The target was a protein from Gammaproteobacteria annotated as 3-phosphoglycerate kinase. Its binding site was an arginine-rich stretch of strands and the adjoining loops.

Target sequence: MKKIITLLALLSPLAVQAFPFDVEKELNGTEINIQTLDLGDNTASVTLTNYGEVDTICRVRFRNGPEVPRVRQATLAAGETANLVVTFSSMVIRMRVNVDCKQNI

Starting binder, a 119-residue nanobody: QWQLVESGGGLVQAGGSLRLSCTASGFTFSNFDMGWYRQTAGNEREWVAFIYTDGNAIYADSVKGRFTISRDNAKNTVYLQMNSLKPEDTAVYYCAAQPVRGFSEDIYWGQGTPVTVSS

Computed backbone of the complex, before any changes:
């Protein structure tokens, strides 16, 4: 039985097909790292990290085809990270993501 | 000015077929995802079929296997082939265009084309 547990960990969903992300960004001179991840169950994650020195405000729009878009906002001080998560009700074939950031002054 | 012009709606008997067309102008068609939505009286508009700029298509469960969306970028036209029609498919059908880029939440809507499926 213990062998099965170890094997299941090695077979974890790392082999599960992720839906592709199409990311468009307008950072307006801010220094933001953007990472995307398919979390399964029609759920997408966008992680924003401010590796710059200026306070930043970002808007993120998630689109799954015909569904109503989901919009999230984050304010990020220097070095701060935000994790934005959305879940759609229909199967995700392709996730379109738009990121707009500017200095928070 | 952008425009979406739908055609091909009408009256059809259950089990029949219709082909809807939507011709676009006033924007770069190949930069837009396209869709068909429908609305019955007293209800919210619902999506039916959606086609990405690369031709990959998705469908609502209620129409899978019966409806086919396609696009012809050279003709700025999106199509909906509707087969095995049921009375439940009776609705006003709307063409929609969604920009792939930018932050506009605008969806470009056509005027709608009525479809009636008689039993």
């Amino acid at each position: 039985m213990k062998k099965i547990i170890t094997l299941l960990a090695l077979l974890s969903p790392l082999a599960v097909q992720a839906f592709p992300f199409d990311v468009e960004k307008e950072l307006n001179g801010t220094e933001i790292n953007i990472q995307t991840l398919d979390l399964g169950d029609n759920t997408a994650s966008v992680t924003l990290t401010n590796y710059g020195e200026v306070d930043t405000i970002c808007r993120v729009r998630f689109r799954n085809g015909p569904e109503v878009p989901r919009v999230r906002q984050a304010t990020l001080a220097a070095g701060e990270t935000a994790n934005l998560v959305v879940t759609f009700s229909s199967m995700v074939i392709r996730m379109r993501v738009n990121v707009d950031c500017k200095q928070n002054i | 000015q952008w425009q979406l012009v739908e055609s091909g709606g009408g009256l059809v008997q259950a089990g029949g077929s219709l082909r809807l067309s939507c011709t676009a102008s006033g924007f770069t068609f190949s930069n837009f995802d396209m869709g068909w939505y429908r609305q019955t009286a007293g209800n919210e508009r619902e999506w039916v079929a959606f086609i990405y700029t690369d031709g990959n298509a998705i469908y609502a469960d209620s129409v899978k296997g019966r409806f086919t969306i396609s696009r012809d970028n050279a003709k700025n036209t999106v199509y909906l082939q509707m087969n095995s029609l049921k009375p439940e498919d009776t609705a006003v059908y709307y063409c929609a265009a969604q920009p792939v880029r930018g932050f506009s939440e605008d969806i470009y809507w056509g005027q709608g084309t009525p479809v009636t499926v008689s039993s």

Numbering ran sequentially along each chain, without an antibody scheme. The target's strands presented R59, R61, R63 and R96 alongside E24, N98 and D100, while its loops supplied G65, P66, P69, I93 and R94. All structures and outcomes here came from computation, and none was measured. The template for each swap was the best design so far, initially the starting nanobody.

I107F replaced a CDR3 isoleucine that had no consistent contact with the target. The design ranked level with the template and was not kept. The ring reached target P66, E67 and P69, but covering more of this loop brought no evident benefit.

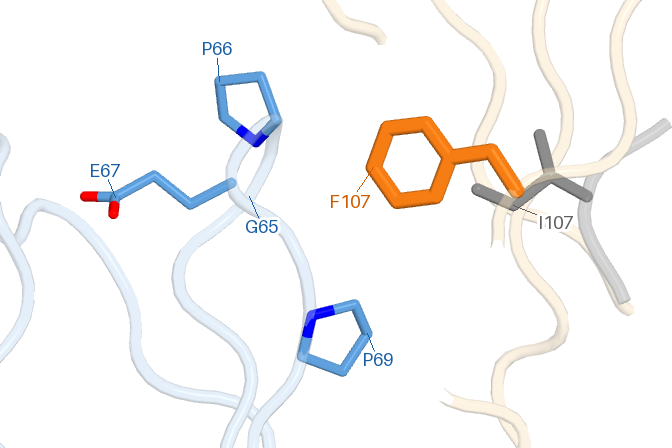
I107F beside target G65, P66, E67 and P69, with the old side chain gray, the new one orange and target residues blue. Dashes in these pictures mark polar contacts in a single prediction; the description keeps to bonds found in a majority of the models.

F50N changed the CDR2 phenylalanine lying against target G65 and P66. Predicted affinity fell sharply, and F50 stayed. The variant could not be placed reliably on the target. A small polar amide was probably a poor substitute for a ring covering proline and exposed glycine backbone.

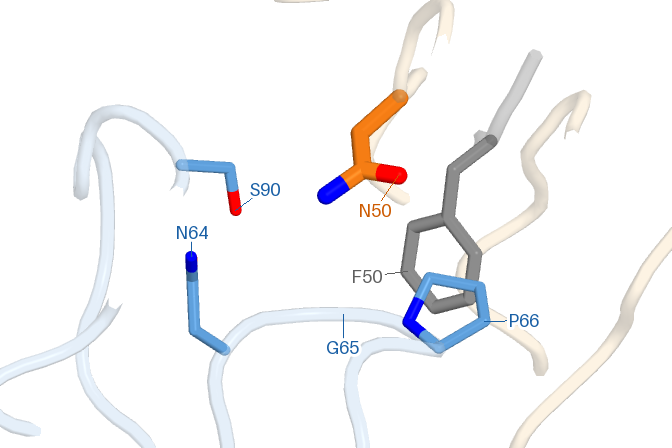
F50N with target N64, G65, P66 and S90.

R101Y exchanged the CDR3 arginine that formed a salt bridge with target E24. The ranking hardly moved, so the template stood. Tyrosine rested against E24, suggesting that packing could stand in for the charge pair.

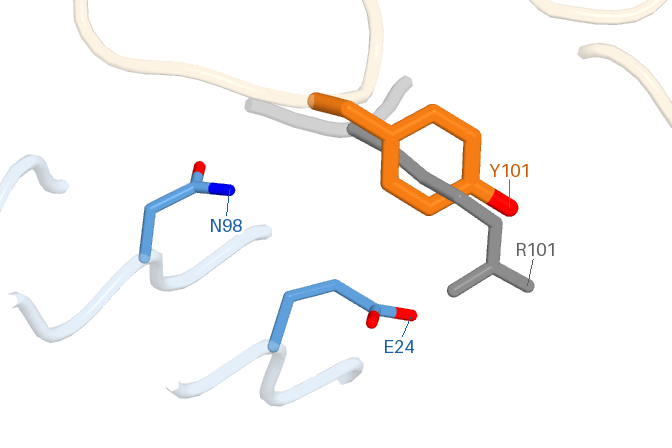
R101Y near target E24 and N98.

Y52D put an acid in place of a CDR2 ring touching target G65 and R94. This design scored about even with the template and was set aside. D52 paired with target R96, but binder D33 lost its bridge to that arginine and binder D54 lost its own to target R94. The gains and losses may have cancelled.

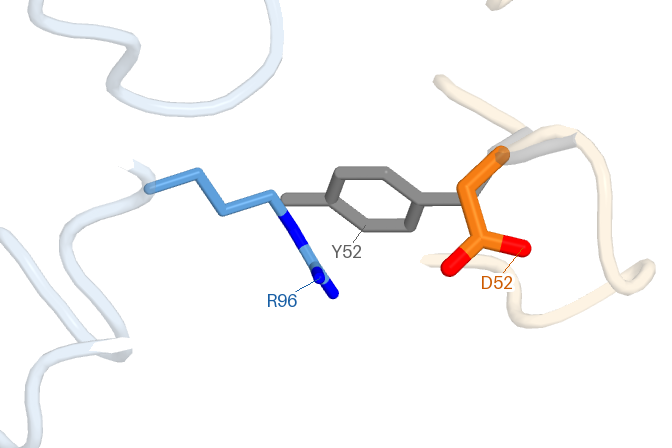
Y52D and target R96, with the old binder laid onto the new pose.

F50V+S104W altered the ring over target G65 and P66, plus a CDR3 serine whose backbone hydrogen-bonded to target R61. The pair ranked worse and was dropped. In a shifted pose, valine kept only the P66 contact, and tryptophan lay against target R59 and R61. Thinner coverage of the loop was a plausible cost, though neither swap was tested alone.

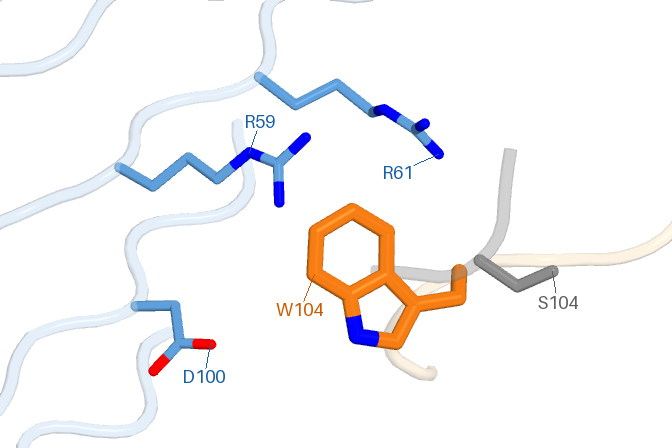
S104W beside target R59, R61 and D100.

Y52F removed the hydroxyl from the CDR2 tyrosine resting on target G65 and R94. It scored above the template and replaced it. Phenylalanine touched the same residues, so the contacts did not explain the gain. Possibly the hydroxyl had been partly buried without a good partner.

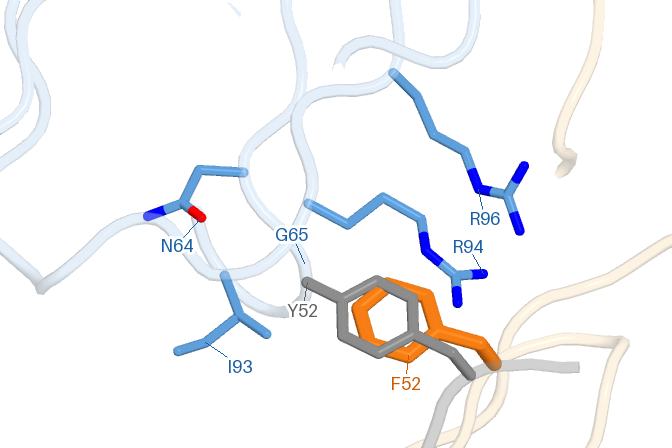
Y52F among target G65, I93, R94 and R96.

F52Y+N56I+Q98D+G102S spanned two binder loops. In CDR2, F52 lay on target G65 and R94, and N56 grazed R94. In CDR3, Q98 contacted target R63 and the G65 backbone, while the backbone of G102 bonded to target R61. The combination was predicted to impair binding and was discarded. D98 formed a salt bridge with R63, but binder D33 lost its own, and framework Y37 left target P66. The acids may have competed for one arginine, and restoring the tyrosine probably cost something too.

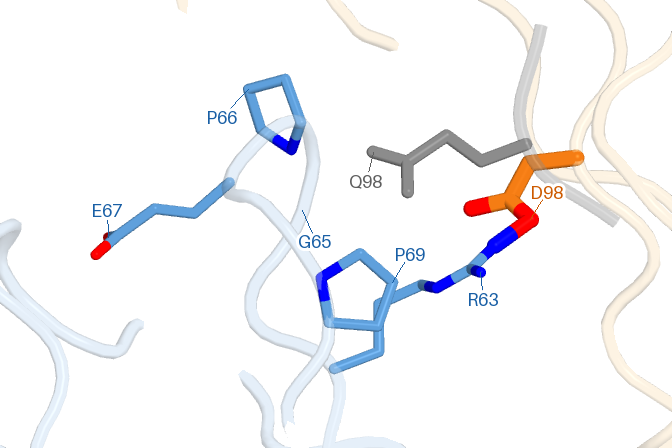
Q98D with target R63, G65, P66, E67 and P69.

G102S alone added a side chain to the CDR3 glycine bonded to target R61. It scored below the template, which kept its glycine. Serine only brushed target R61 and N98, and binder D33 and Q98 lost contacts with target R63. In this version of the loop, glycine's flexibility may have helped seat its neighbours.

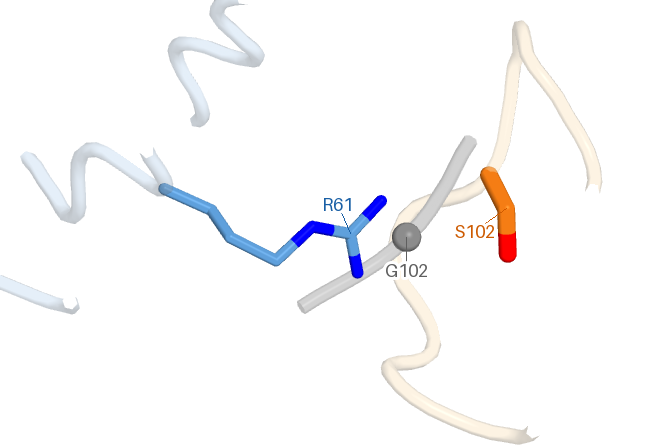
G102S next to target R61.

F103M replaced the CDR3 ring spread across target R59 to R61 and N98 to D100. Predicted affinity rose, and the swap joined the template. Methionine retained target R59, R61, N98 and D100 while giving up V60 and V99. A flexible chain perhaps fitted between these side chains better than a rigid ring, despite its smaller footprint.

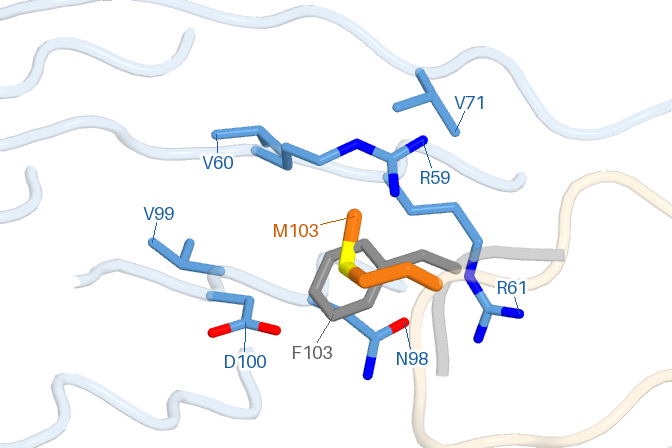
F103M against target R59, R61, N98 and D100.

N56I+Q98A+E105D+I107F combined a CDR2 swap with three in CDR3. Binder N56 had skimmed target R94, Q98 had met target R63 and G65, E105 had bridged to target R59 and touched V71, and I107 now lay on target V68. The design ranked better, and all four swaps were carried forward. I56 and A98 made only glancing contacts, D105 touched target P69, and F107 covered target R63 and P69. The backbone bond from binder G102 moved to target N98. A smaller residue at 98 may have made room for the ring, but no single swap could be credited.

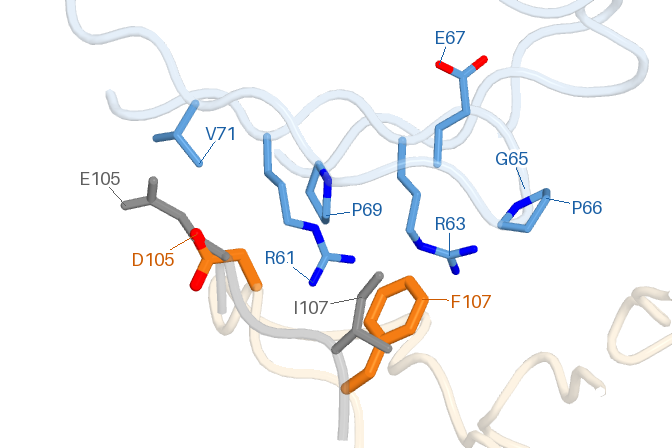
I107F+E105D near target R61, R63, P69 and V71.

R101K+G102S changed the CDR3 arginine paired with target E24 and the glycine now bonded to target N98. The pair was predicted to improve binding and entered the template. Lysine preserved the salt bridge, and the backbones of binder S102 and D105 bonded to target R61 in place of binder S104. Since G102S had hurt earlier, its effect probably depended on the adjacent lysine or the remodelled CDR3.

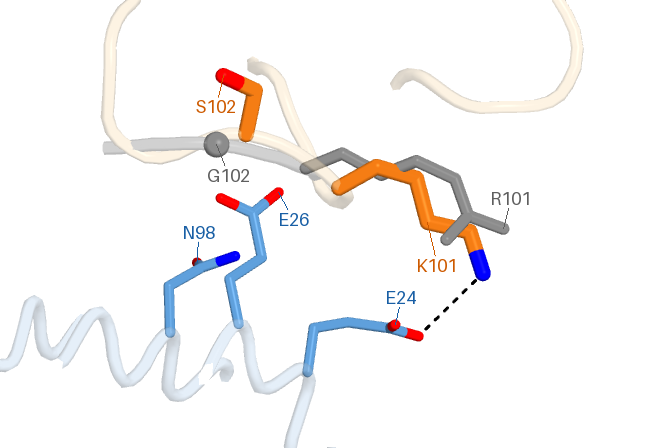
R101K+G102S with target E24, E26 and N98.

F107S took away the CDR3 ring covering target R63 and P69. Predicted affinity was essentially unchanged, and the template kept F107. Serine scarcely reached R63, while binder S102 gained a hydrogen bond to target E26. Either that bond compensated or, as the earlier I107F result also suggested, the ring contributed little.

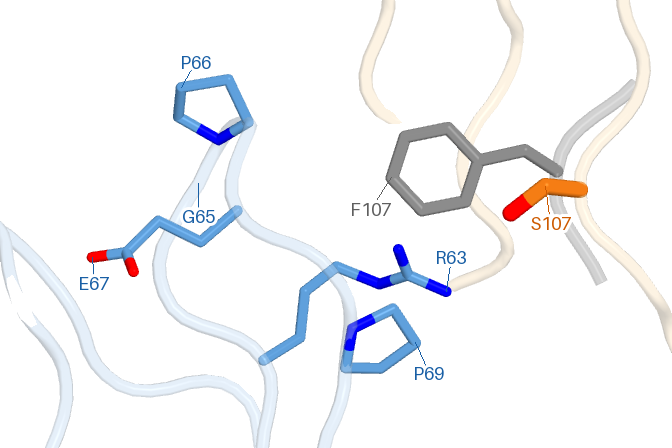
F107S beside target R63, P66 and P69.

F50P+D54L replaced the CDR2 ring on target G65 and P66 and the aspartate paired with target R94. The design scored far below the template and was rejected. No dependable pose emerged. Proline may have distorted the binder's strand, and leucine could not form a salt bridge. Their shares of the loss were unresolved, but every design lacking F50 had ranked worse.

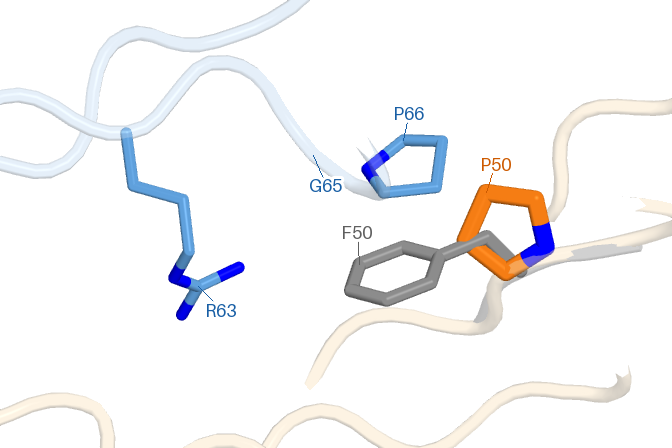
F50P with target R63, G65 and P66, the variant laid onto the earlier design's pose.

I56Y+A98G+S102A+D105T changed a CDR2 residue grazing target R94, the CDR3 alanine against target R63, and two CDR3 residues whose backbones bonded to target R61. Predicted affinity fell steeply, leaving the template in place. Y56 reached target I93, G98 bonded to R63, A102 bonded to target N98, and T105 lay on target R61, R63 and P69. The added packing apparently did not offset the lost R61 bonds or a loop loosened by glycine, though the causes could not be separated.

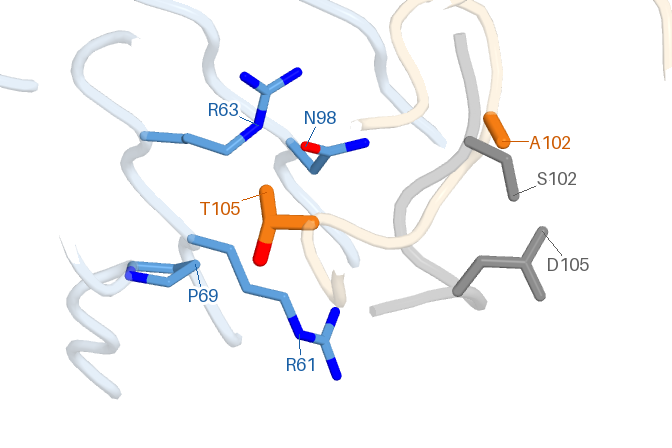
D105T+S102A with target R61, R63, P69 and N98, the old binder laid onto the new pose.

S102N enlarged the CDR3 serine whose backbone held target R61. It ranked worse, so serine remained. Asparagine lost that bond and only skimmed target E24, while binder K101 lost its salt bridge and binder V100 its backbone bond to target N98. The larger side chain probably displaced this stretch of the loop.

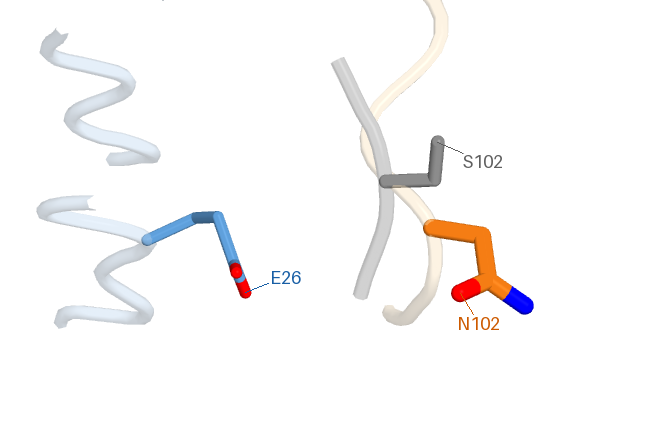
S102N near target E26.

D33E+A98D+P99D+D105E lengthened two acids and added two more. In CDR1, D33 had paired with target R63 and R96. In CDR3, A98 had touched R63, and the backbones of P99 and D105 had bonded to target R63 and R61, respectively. The design ranked far worse and was not adopted. E33 kept its bridges, D98 bridged to R61 and R63, and E105 touched target V71. However, D99 had no stable partner and binder K101 lost target E24. Matching the site's positive charge seemingly could not make up for a disturbed loop.

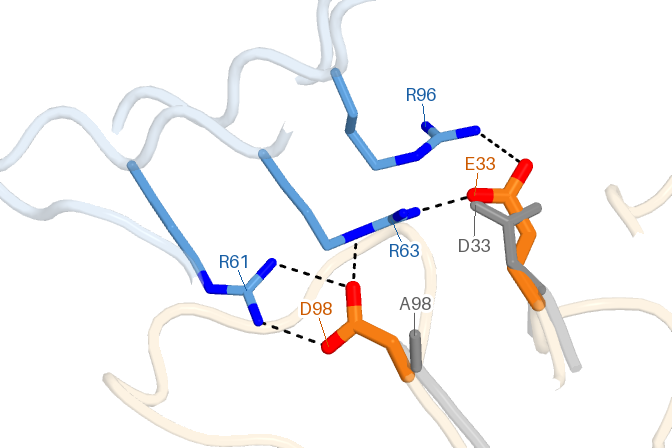
D33E+A98D among target R61, R63 and R96.

A98D+P99Q changed the CDR3 alanine resting on target R63 and the proline whose backbone bonded to it. The swaps were predicted to impair binding severely and were dropped. D98 again bridged to target R61 and R63, and Q99 kept the backbone bond, but binder K101 and D105 lost their links to target E24 and R61, respectively. Crowding a charge into position 98, losing proline's rigidity, or both could have been responsible.

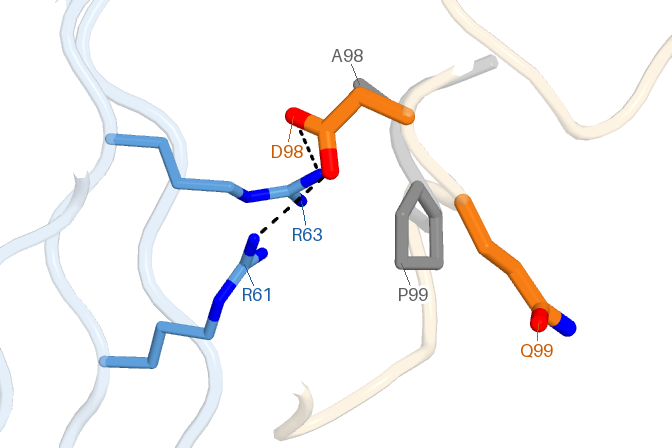
A98D+P99Q beside target R61 and R63.

The best design overall was the template left by R101K+G102S, carrying Y52F+N56I+Q98A+R101K+G102S+F103M+E105D+I107F. It ranked far better than the starting nanobody, and its interface was predicted with confidence.

Final sequence: QWQLVESGGGLVQAGGSLRLSCTASGFTFSNFDMGWYRQTAGNEREWVAFIFTDGIAIYADSVKGRFTISRDNAKNTVYLQMNSLKPEDTAVYYCAAAPVKSMSDDFYWGQGTPVTVSS

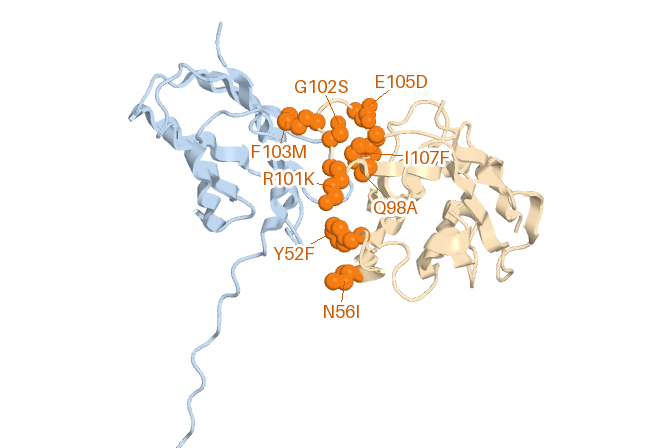
The whole final complex, with the target pale blue, the binder pale orange and side chains that differ from the start as orange spheres.

The predictions favored aromatic cover for the target's G65 and P66 loop, supplied by binder Y37, W47, F50 and F52, with phenylalanine preferred to tyrosine at 52. In the best design, binder D33 paired with target R63 and R96, and binder D54 with target R94. CDR3 held the target's strands through backbone hydrogen bonds from P99, V100, S102 and D105, with a flexible methionine at 103 and small residues at 98 and 102. Serine at 102 was favored only in the later loop, alongside K101. Binder positions 101 and 107 tolerated quite different side chains.

The predictions disfavored replacing F50, enlarging residue 102 to asparagine, and combinations that put aspartate at 98 or removed P99. Although the site was rich in arginine, new salt bridges brought no predicted gain when existing contacts were lost along the way.